The target was profilin from Leotiomycetes.

Target sequence: MSWQAYVDDSMIGSGHADKGAIFGFDDLGMWASSTGFNITPEEIKVIHDALNSANLEKLQSEGIFIAGVKYVFSNKGVRSLYARKGTEGVVIVNTAKTILIAHHNDTMIAGNCSTVIEGLADYLGSSGY

Starting minibinder sequence: SKRAAIKKFRKIGIKKLKKEGASKKQIKELNDFVDSLKSKPLSDIQLYLKVILKAIEIVPEMQ

All structures and binding outcomes here were computed predictions, and none was measured experimentally.

The M62H variant was set against the starting design, which served as the reference, and its predicted binding was inferior. Binder M62, near the end of helix 3, had only grazed target Y129, and the histidine kept no lasting contact with the target. The binder also docked differently, so the loss of one faint contact may not have been the whole explanation. The mutation was dropped.

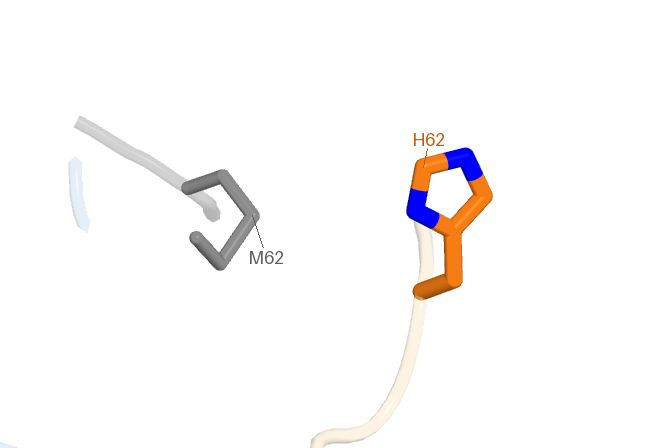
M62H, with the old binder superimposed on the new pose, the old side chain gray and the new one orange; target residues, blue in close-ups, were too distant to be drawn. The close-ups each come from a single predicted structure, whose polar contacts are dashed; only those that persist from model to model count as bonds in the text.

The F33Y/Q63I variant was predicted to bind far less tightly than the reference. Binder F33, in helix 2, had rested against target D122 and S126, and the terminal Q63 against target W31. The mutations added a hydroxyl to the ring and replaced a polar amide with a branched hydrocarbon. The variant could not be placed reliably on the target, and the loss could not be assigned to either change. Neither was kept.

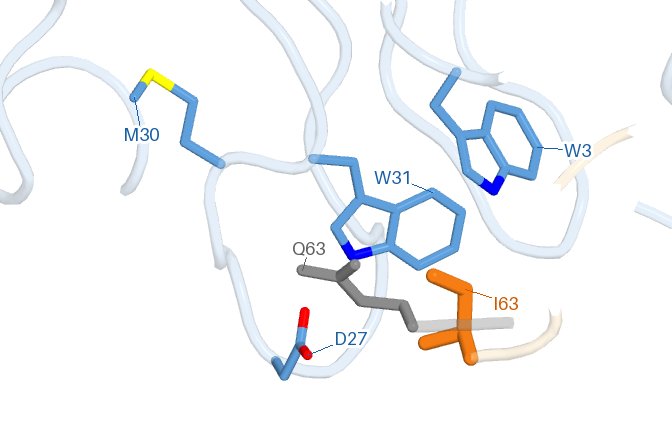
Q63I, shown with target W3, D27, M30 and W31.

Calculations indicated that I56V/I58V disfavored complex formation relative to the reference. In binder helix 3, I56 had lain against target Y123, while I58 had contacted target M1, A5 and Y6 and made a backbone hydrogen bond to Y6. Each valine was one carbon smaller, which may have loosened the hydrophobic packing, although no dependable model of the complex emerged to confirm this. Both isoleucines stayed.

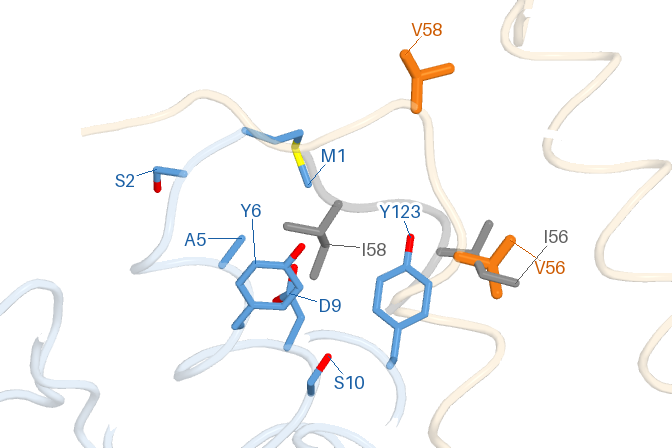
I56V/I58V, superimposed on the earlier pose, with target residues including M1, A5, Y6 and Y123.

With I58M, predicted affinity was greatly lowered relative to the reference. Methionine preserved the hydrophobic character of the binder side chain facing target M1, A5 and Y6, but the binding mode became uncertain. This suggested that hydrophobicity alone was insufficient, and that the stiffer, branched isoleucine suited the target's N-terminal region better than a flexible chain. The reference was unchanged.

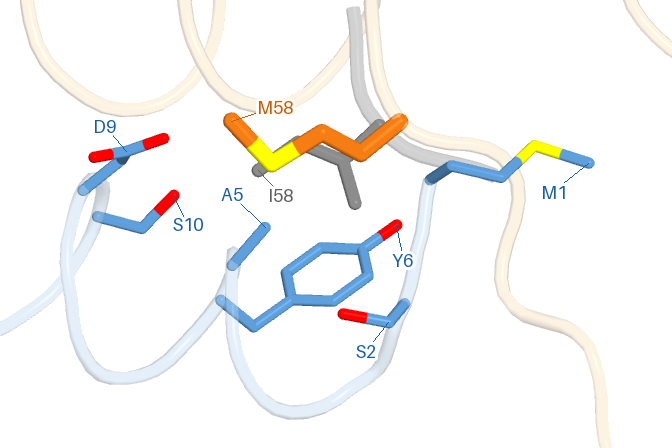
I58M, shown with target M1, S2, A5, Y6, D9 and S10.

The V59R variant was compared with the reference, and its modelled binding was far inferior. Binder V59, in helix 3, had made only glancing contact with target M1, S2 and Y6, too little to explain so large a loss. A long, charged arginine may have been hard to accommodate beside this partly nonpolar surface, but its contacts could not be established. Valine was retained.

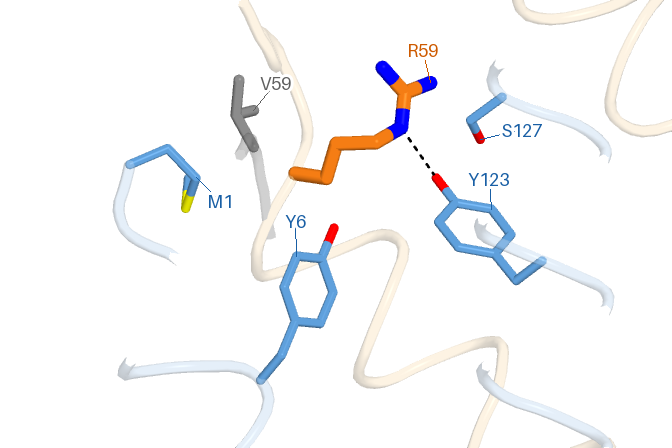
V59R, shown with target M1, Y6, Y123 and S127.

The complex with the K54H/Q63L variant was predicted to be much weaker than that with the reference. Binder K54, in helix 3, had lain against target D9, and binder Q63 against target W31. Histidine, shorter and mostly uncharged, was plausibly a poorer neighbor for the aspartate, while leucine removed a polar group from the binder's tail. No reliable arrangement of the complex was found, and both mutations were discarded without their effects being separated.

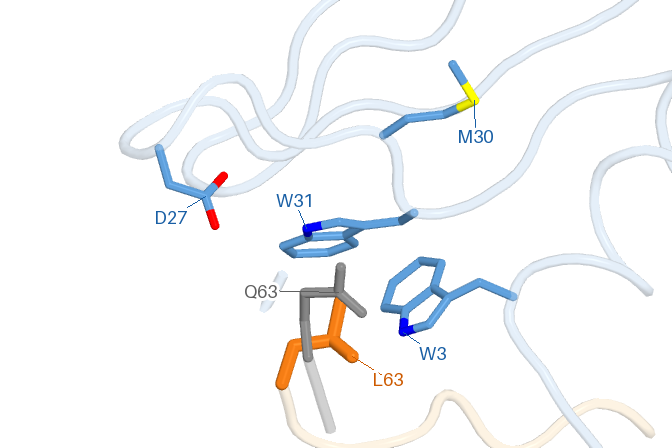
Q63L, shown with target W3, D27, M30 and W31.

Calculations indicated that I52V/I58M strongly disfavored complex formation compared with the reference. Binder I52, in helix 3, had covered target G119 and Y123, and valine offered less bulk for that role. The variant had no well-defined position on the target. Because I58M alone had already caused a large predicted loss, the result said little about I52V, and the pair was set aside.

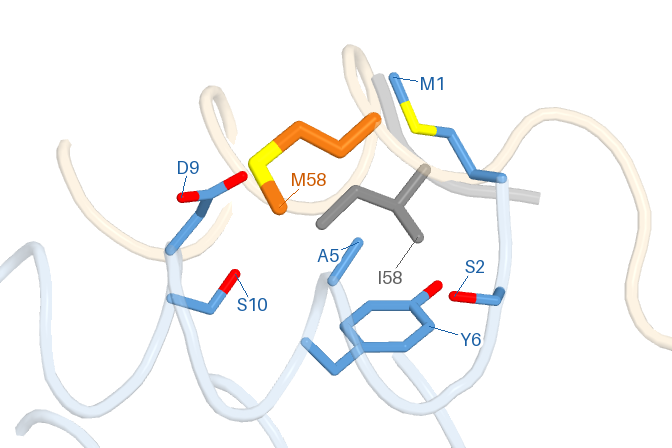
I58M in the I52V/I58M variant, with target residues including M1, A5 and Y6.

For L47F/A55I, computed affinity fell far below that of the reference. In binder helix 3, L47 had nestled among target H16, N112, T115 and V116, and A55 had sat against target Y123. Both replacements were bulkier and could have held the helix away from the target. Crowding remained an inference, since the variant gave no trustworthy complex and neither mutation was tried alone. Neither was carried forward.

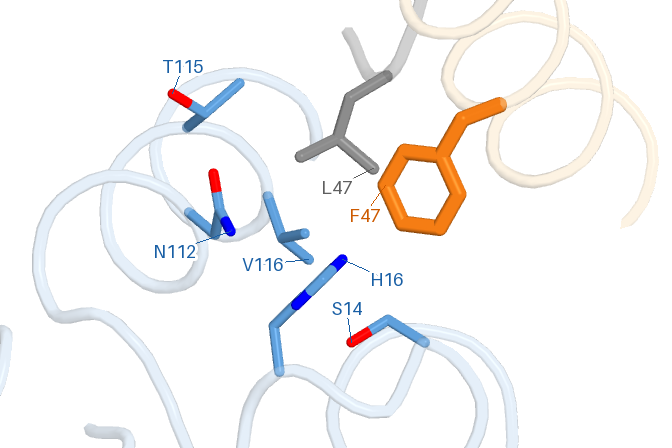
L47F, shown with target S14, H16, N112, T115 and V116.

The I58Y/E61D variant was set against the reference, and its predicted binding was inferior. Binder E61, late in helix 3, had touched target S2 and formed a backbone hydrogen bond to target W3. Aspartate kept the charge with less reach, while tyrosine put a large ring where binder I58 had met target M1, A5 and Y6. Either could have disturbed the fit at the target's N-terminus, but the new contacts were unresolved. The reference stood.

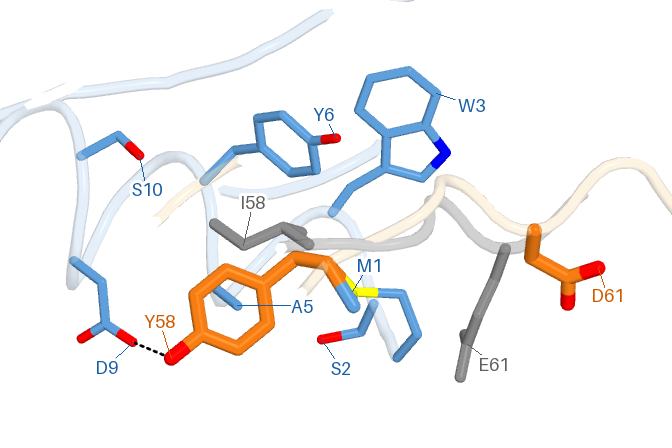
I58Y/E61D, with target residues including M1, S2, W3, A5 and Y6.

The K54Y variant was expected from the calculations to bind far less tightly than the reference. It replaced the binder's flexible, positive side chain beside target D9 with a neutral ring, and no convincing docking arrangement remained. Together with the earlier variant containing K54H, this suggested that lysine suited that acidic neighbor better than an aromatic residue did. K54 was kept.

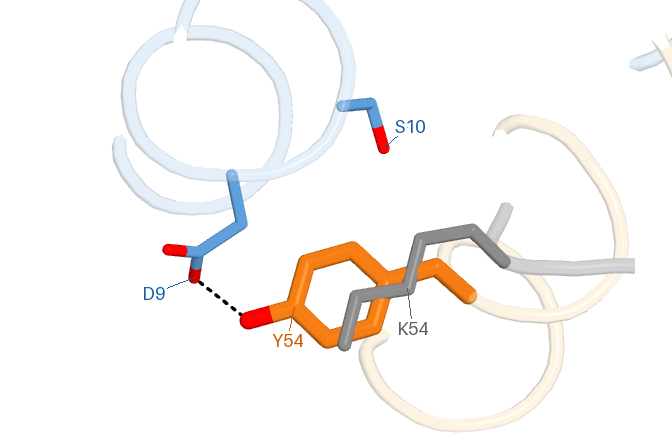
K54Y, shown with target D9 and S10.

Calculations indicated that V51P strongly favored complex formation relative to the reference. Binder V51, within helix 3, had contacted target V116, G119 and L120. In the variant the binder shifted, and P51 lay against target S10 and S14, with a backbone hydrogen bond to S10. Binder E29 gained contacts with target S126 and S127, and binder F33 with target Y123. In exchange, binder L47 left target V116, and binder Y48 lost both its packing and its hydrogen bond with target D122.

Proline lacks a backbone amide hydrogen and often bends or destabilizes a helix. Here its compact ring and constrained backbone may have let helix 3 sit more favorably against the target's N-terminal helix, so the gain plausibly reflected the whole rearrangement. The V51P variant became the reference.

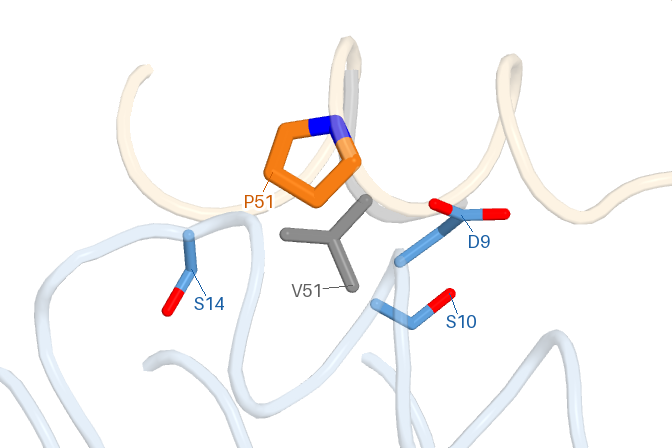
V51P, with the old binder superimposed on the new pose, beside target D9, S10 and S14.

With I58K added, predicted affinity was lowered relative to the new reference. After the shift, binder I58 had only brushed target M1, whereas the lysine reached target D9 and formed a salt bridge. Elsewhere, however, binder E57 lost its packing against target M1 and its hydrogen bond to the backbone of target S2, and binder V59 lost contact with target W3. The new charge pair apparently did not repay those losses, and the mutation was dropped.

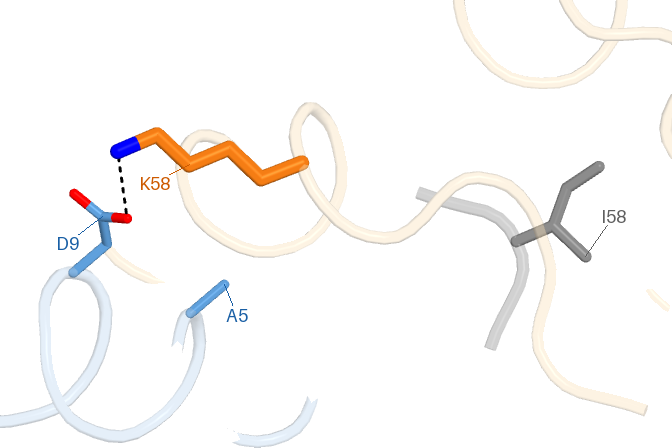
I58K, with the old binder superimposed on the new pose, beside target A5 and D9.

The A55S variant was compared with the reference, and its computed binding was far inferior. In the reference, binder A55 sat against target A5 and Y6. Serine added only a hydroxyl, yet the binder could no longer be positioned with confidence. The cost of burying a polar group, or serine's weaker preference for helices, may have been responsible. A need for a small, nonpolar residue would also fit the earlier L47F/A55I result. Alanine stayed.

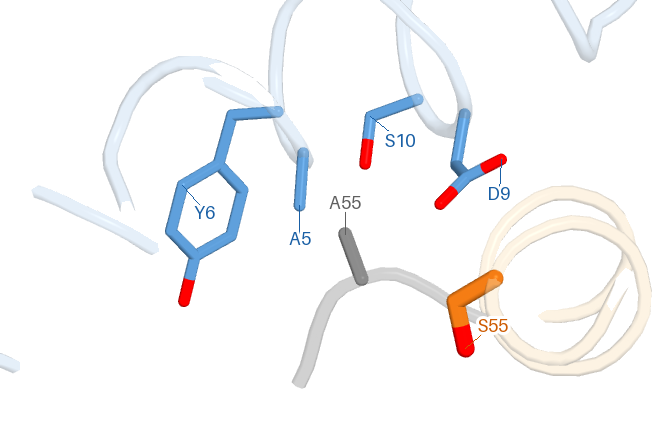
A55S, superimposed on the earlier pose, with target A5, Y6, D9 and S10.

The Y48F/P51V variant was predicted to bind much less tightly than the reference. Binder Y48, in helix 3, had lain across target T115, V116 and G119, and phenylalanine removed its hydroxyl. P51V took away the proline that met target S10 and S14. No reliable complex was obtained. Reversing the earlier gain was the simplest explanation, although Y48F may have contributed too. Y48 and P51 were retained.

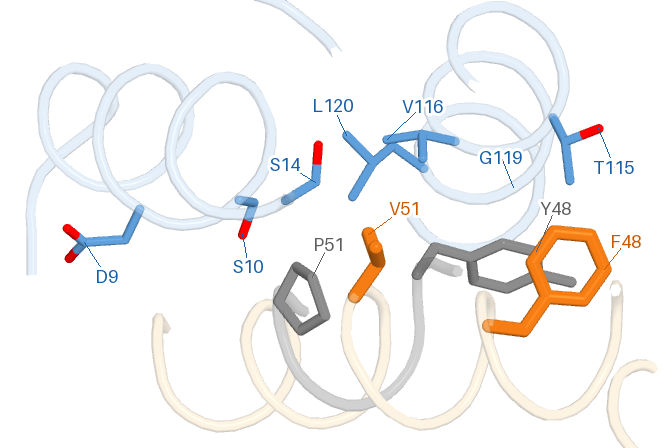
Y48F/P51V, with target residues including S10, S14, T115, V116 and G119.

Calculations indicated that P51K/E57W strongly disfavored complex formation compared with the reference. A long, charged lysine replaced the binder's proline beside target S10 and S14. Farther along helix 3, a bulky tryptophan replaced the glutamate that had hydrogen-bonded to the backbone of target M1 and S2. The variant's placement was uncertain. The loss was consistent with a preference for proline at position 51, but the two effects could not be separated, and neither mutation was kept.

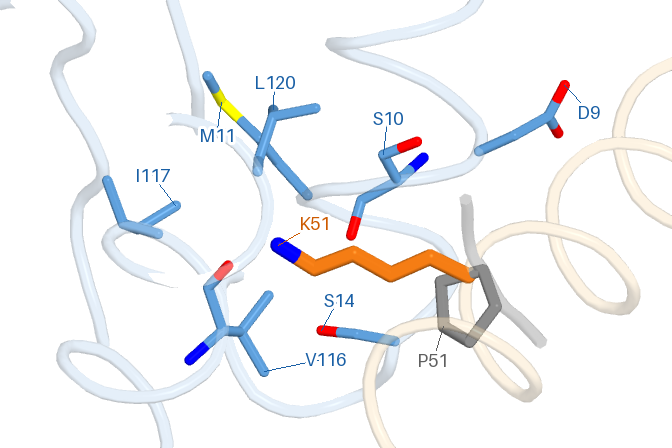
P51K, superimposed on the earlier pose, with target residues including S10, S14, V116 and L120.

For E57D/P60M, predicted affinity was raised relative to the reference. Both helix 3 positions nevertheless lost contacts. Binder D57 only skimmed target M1, without the hydrogen bonds that E57 had made to the target backbone. Binder P60 had touched target W3 and made a backbone hydrogen bond to target Y129, whereas M60 had no persistent partner.

The binder shifted again, so that its F33 gained contact with target S126, and its A55 gained contact with target Y123 and a backbone hydrogen bond to target S10. Binder E29 left target S126 and S127, and binder I52 left target L120. Removing P60 may have allowed the end of the helix to settle differently, but neither mutation was isolated, so the credit belonged to the pair. Both were carried forward.

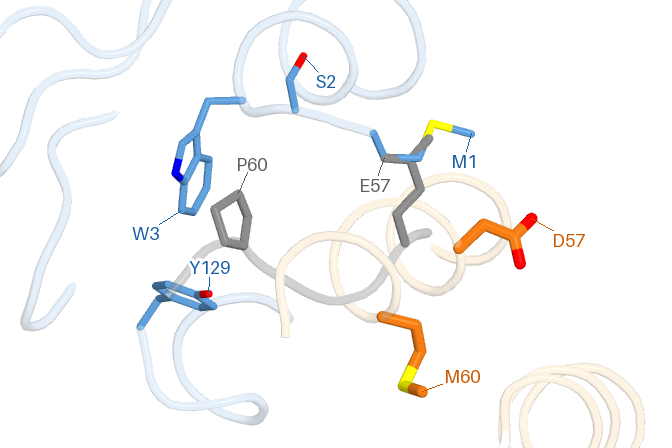
E57D/P60M, shown with target M1, S2, W3 and Y129.

The best design overall was V51P/E57D/P60M, which had a confidently modelled interface and was predicted to bind far better than the starting design.

Final sequence: SKRAAIKKFRKIGIKKLKKEGASKKQIKELNDFVDSLKSKPLSDIQLYLKPILKAIDIVMEMQ

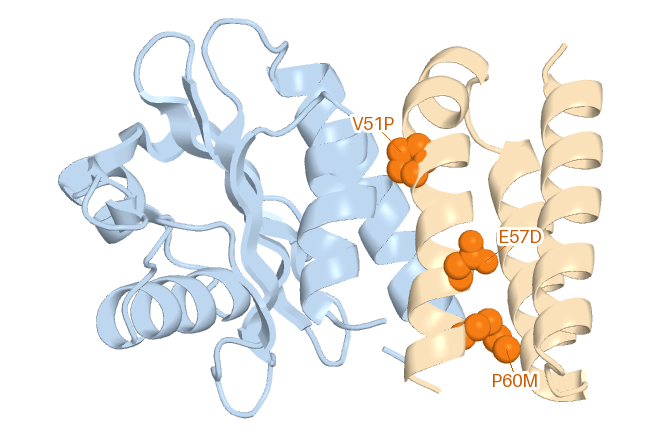
The whole final complex, with the target pale blue, the binder pale orange and the side chains that differed from the start as orange spheres.

On this profilin, the predictions favored a binder that laid helix 3 against the target's N-terminal and C-terminal helices. Hydrophobic and aromatic side chains carried much of the C-terminal side: binder L47 and Y48 gathered around target T115, and binder F33, I52, A55, I56 and V59 around target Y123. Lysines met the acidic residues, with binder K40 forming a salt bridge to target D122 and binder K54 lying against target D9. Several of these positions were changed only in pairs, and K40 not at all, so their individual requirements remained uncertain.

The clearest predicted preferences in the binder were proline at 51 against target S10 and S14, lysine at 54, a small nonpolar alanine at 55, and isoleucine at 58 against target M1, A5 and Y6. D57 and M60 were favored together despite making little direct contact. The predictions argued against an aromatic ring at 54, a hydroxyl at 55, methionine or lysine at 58, arginine at 59 and histidine at 62, and against gaining a single salt bridge at the expense of neighboring contacts.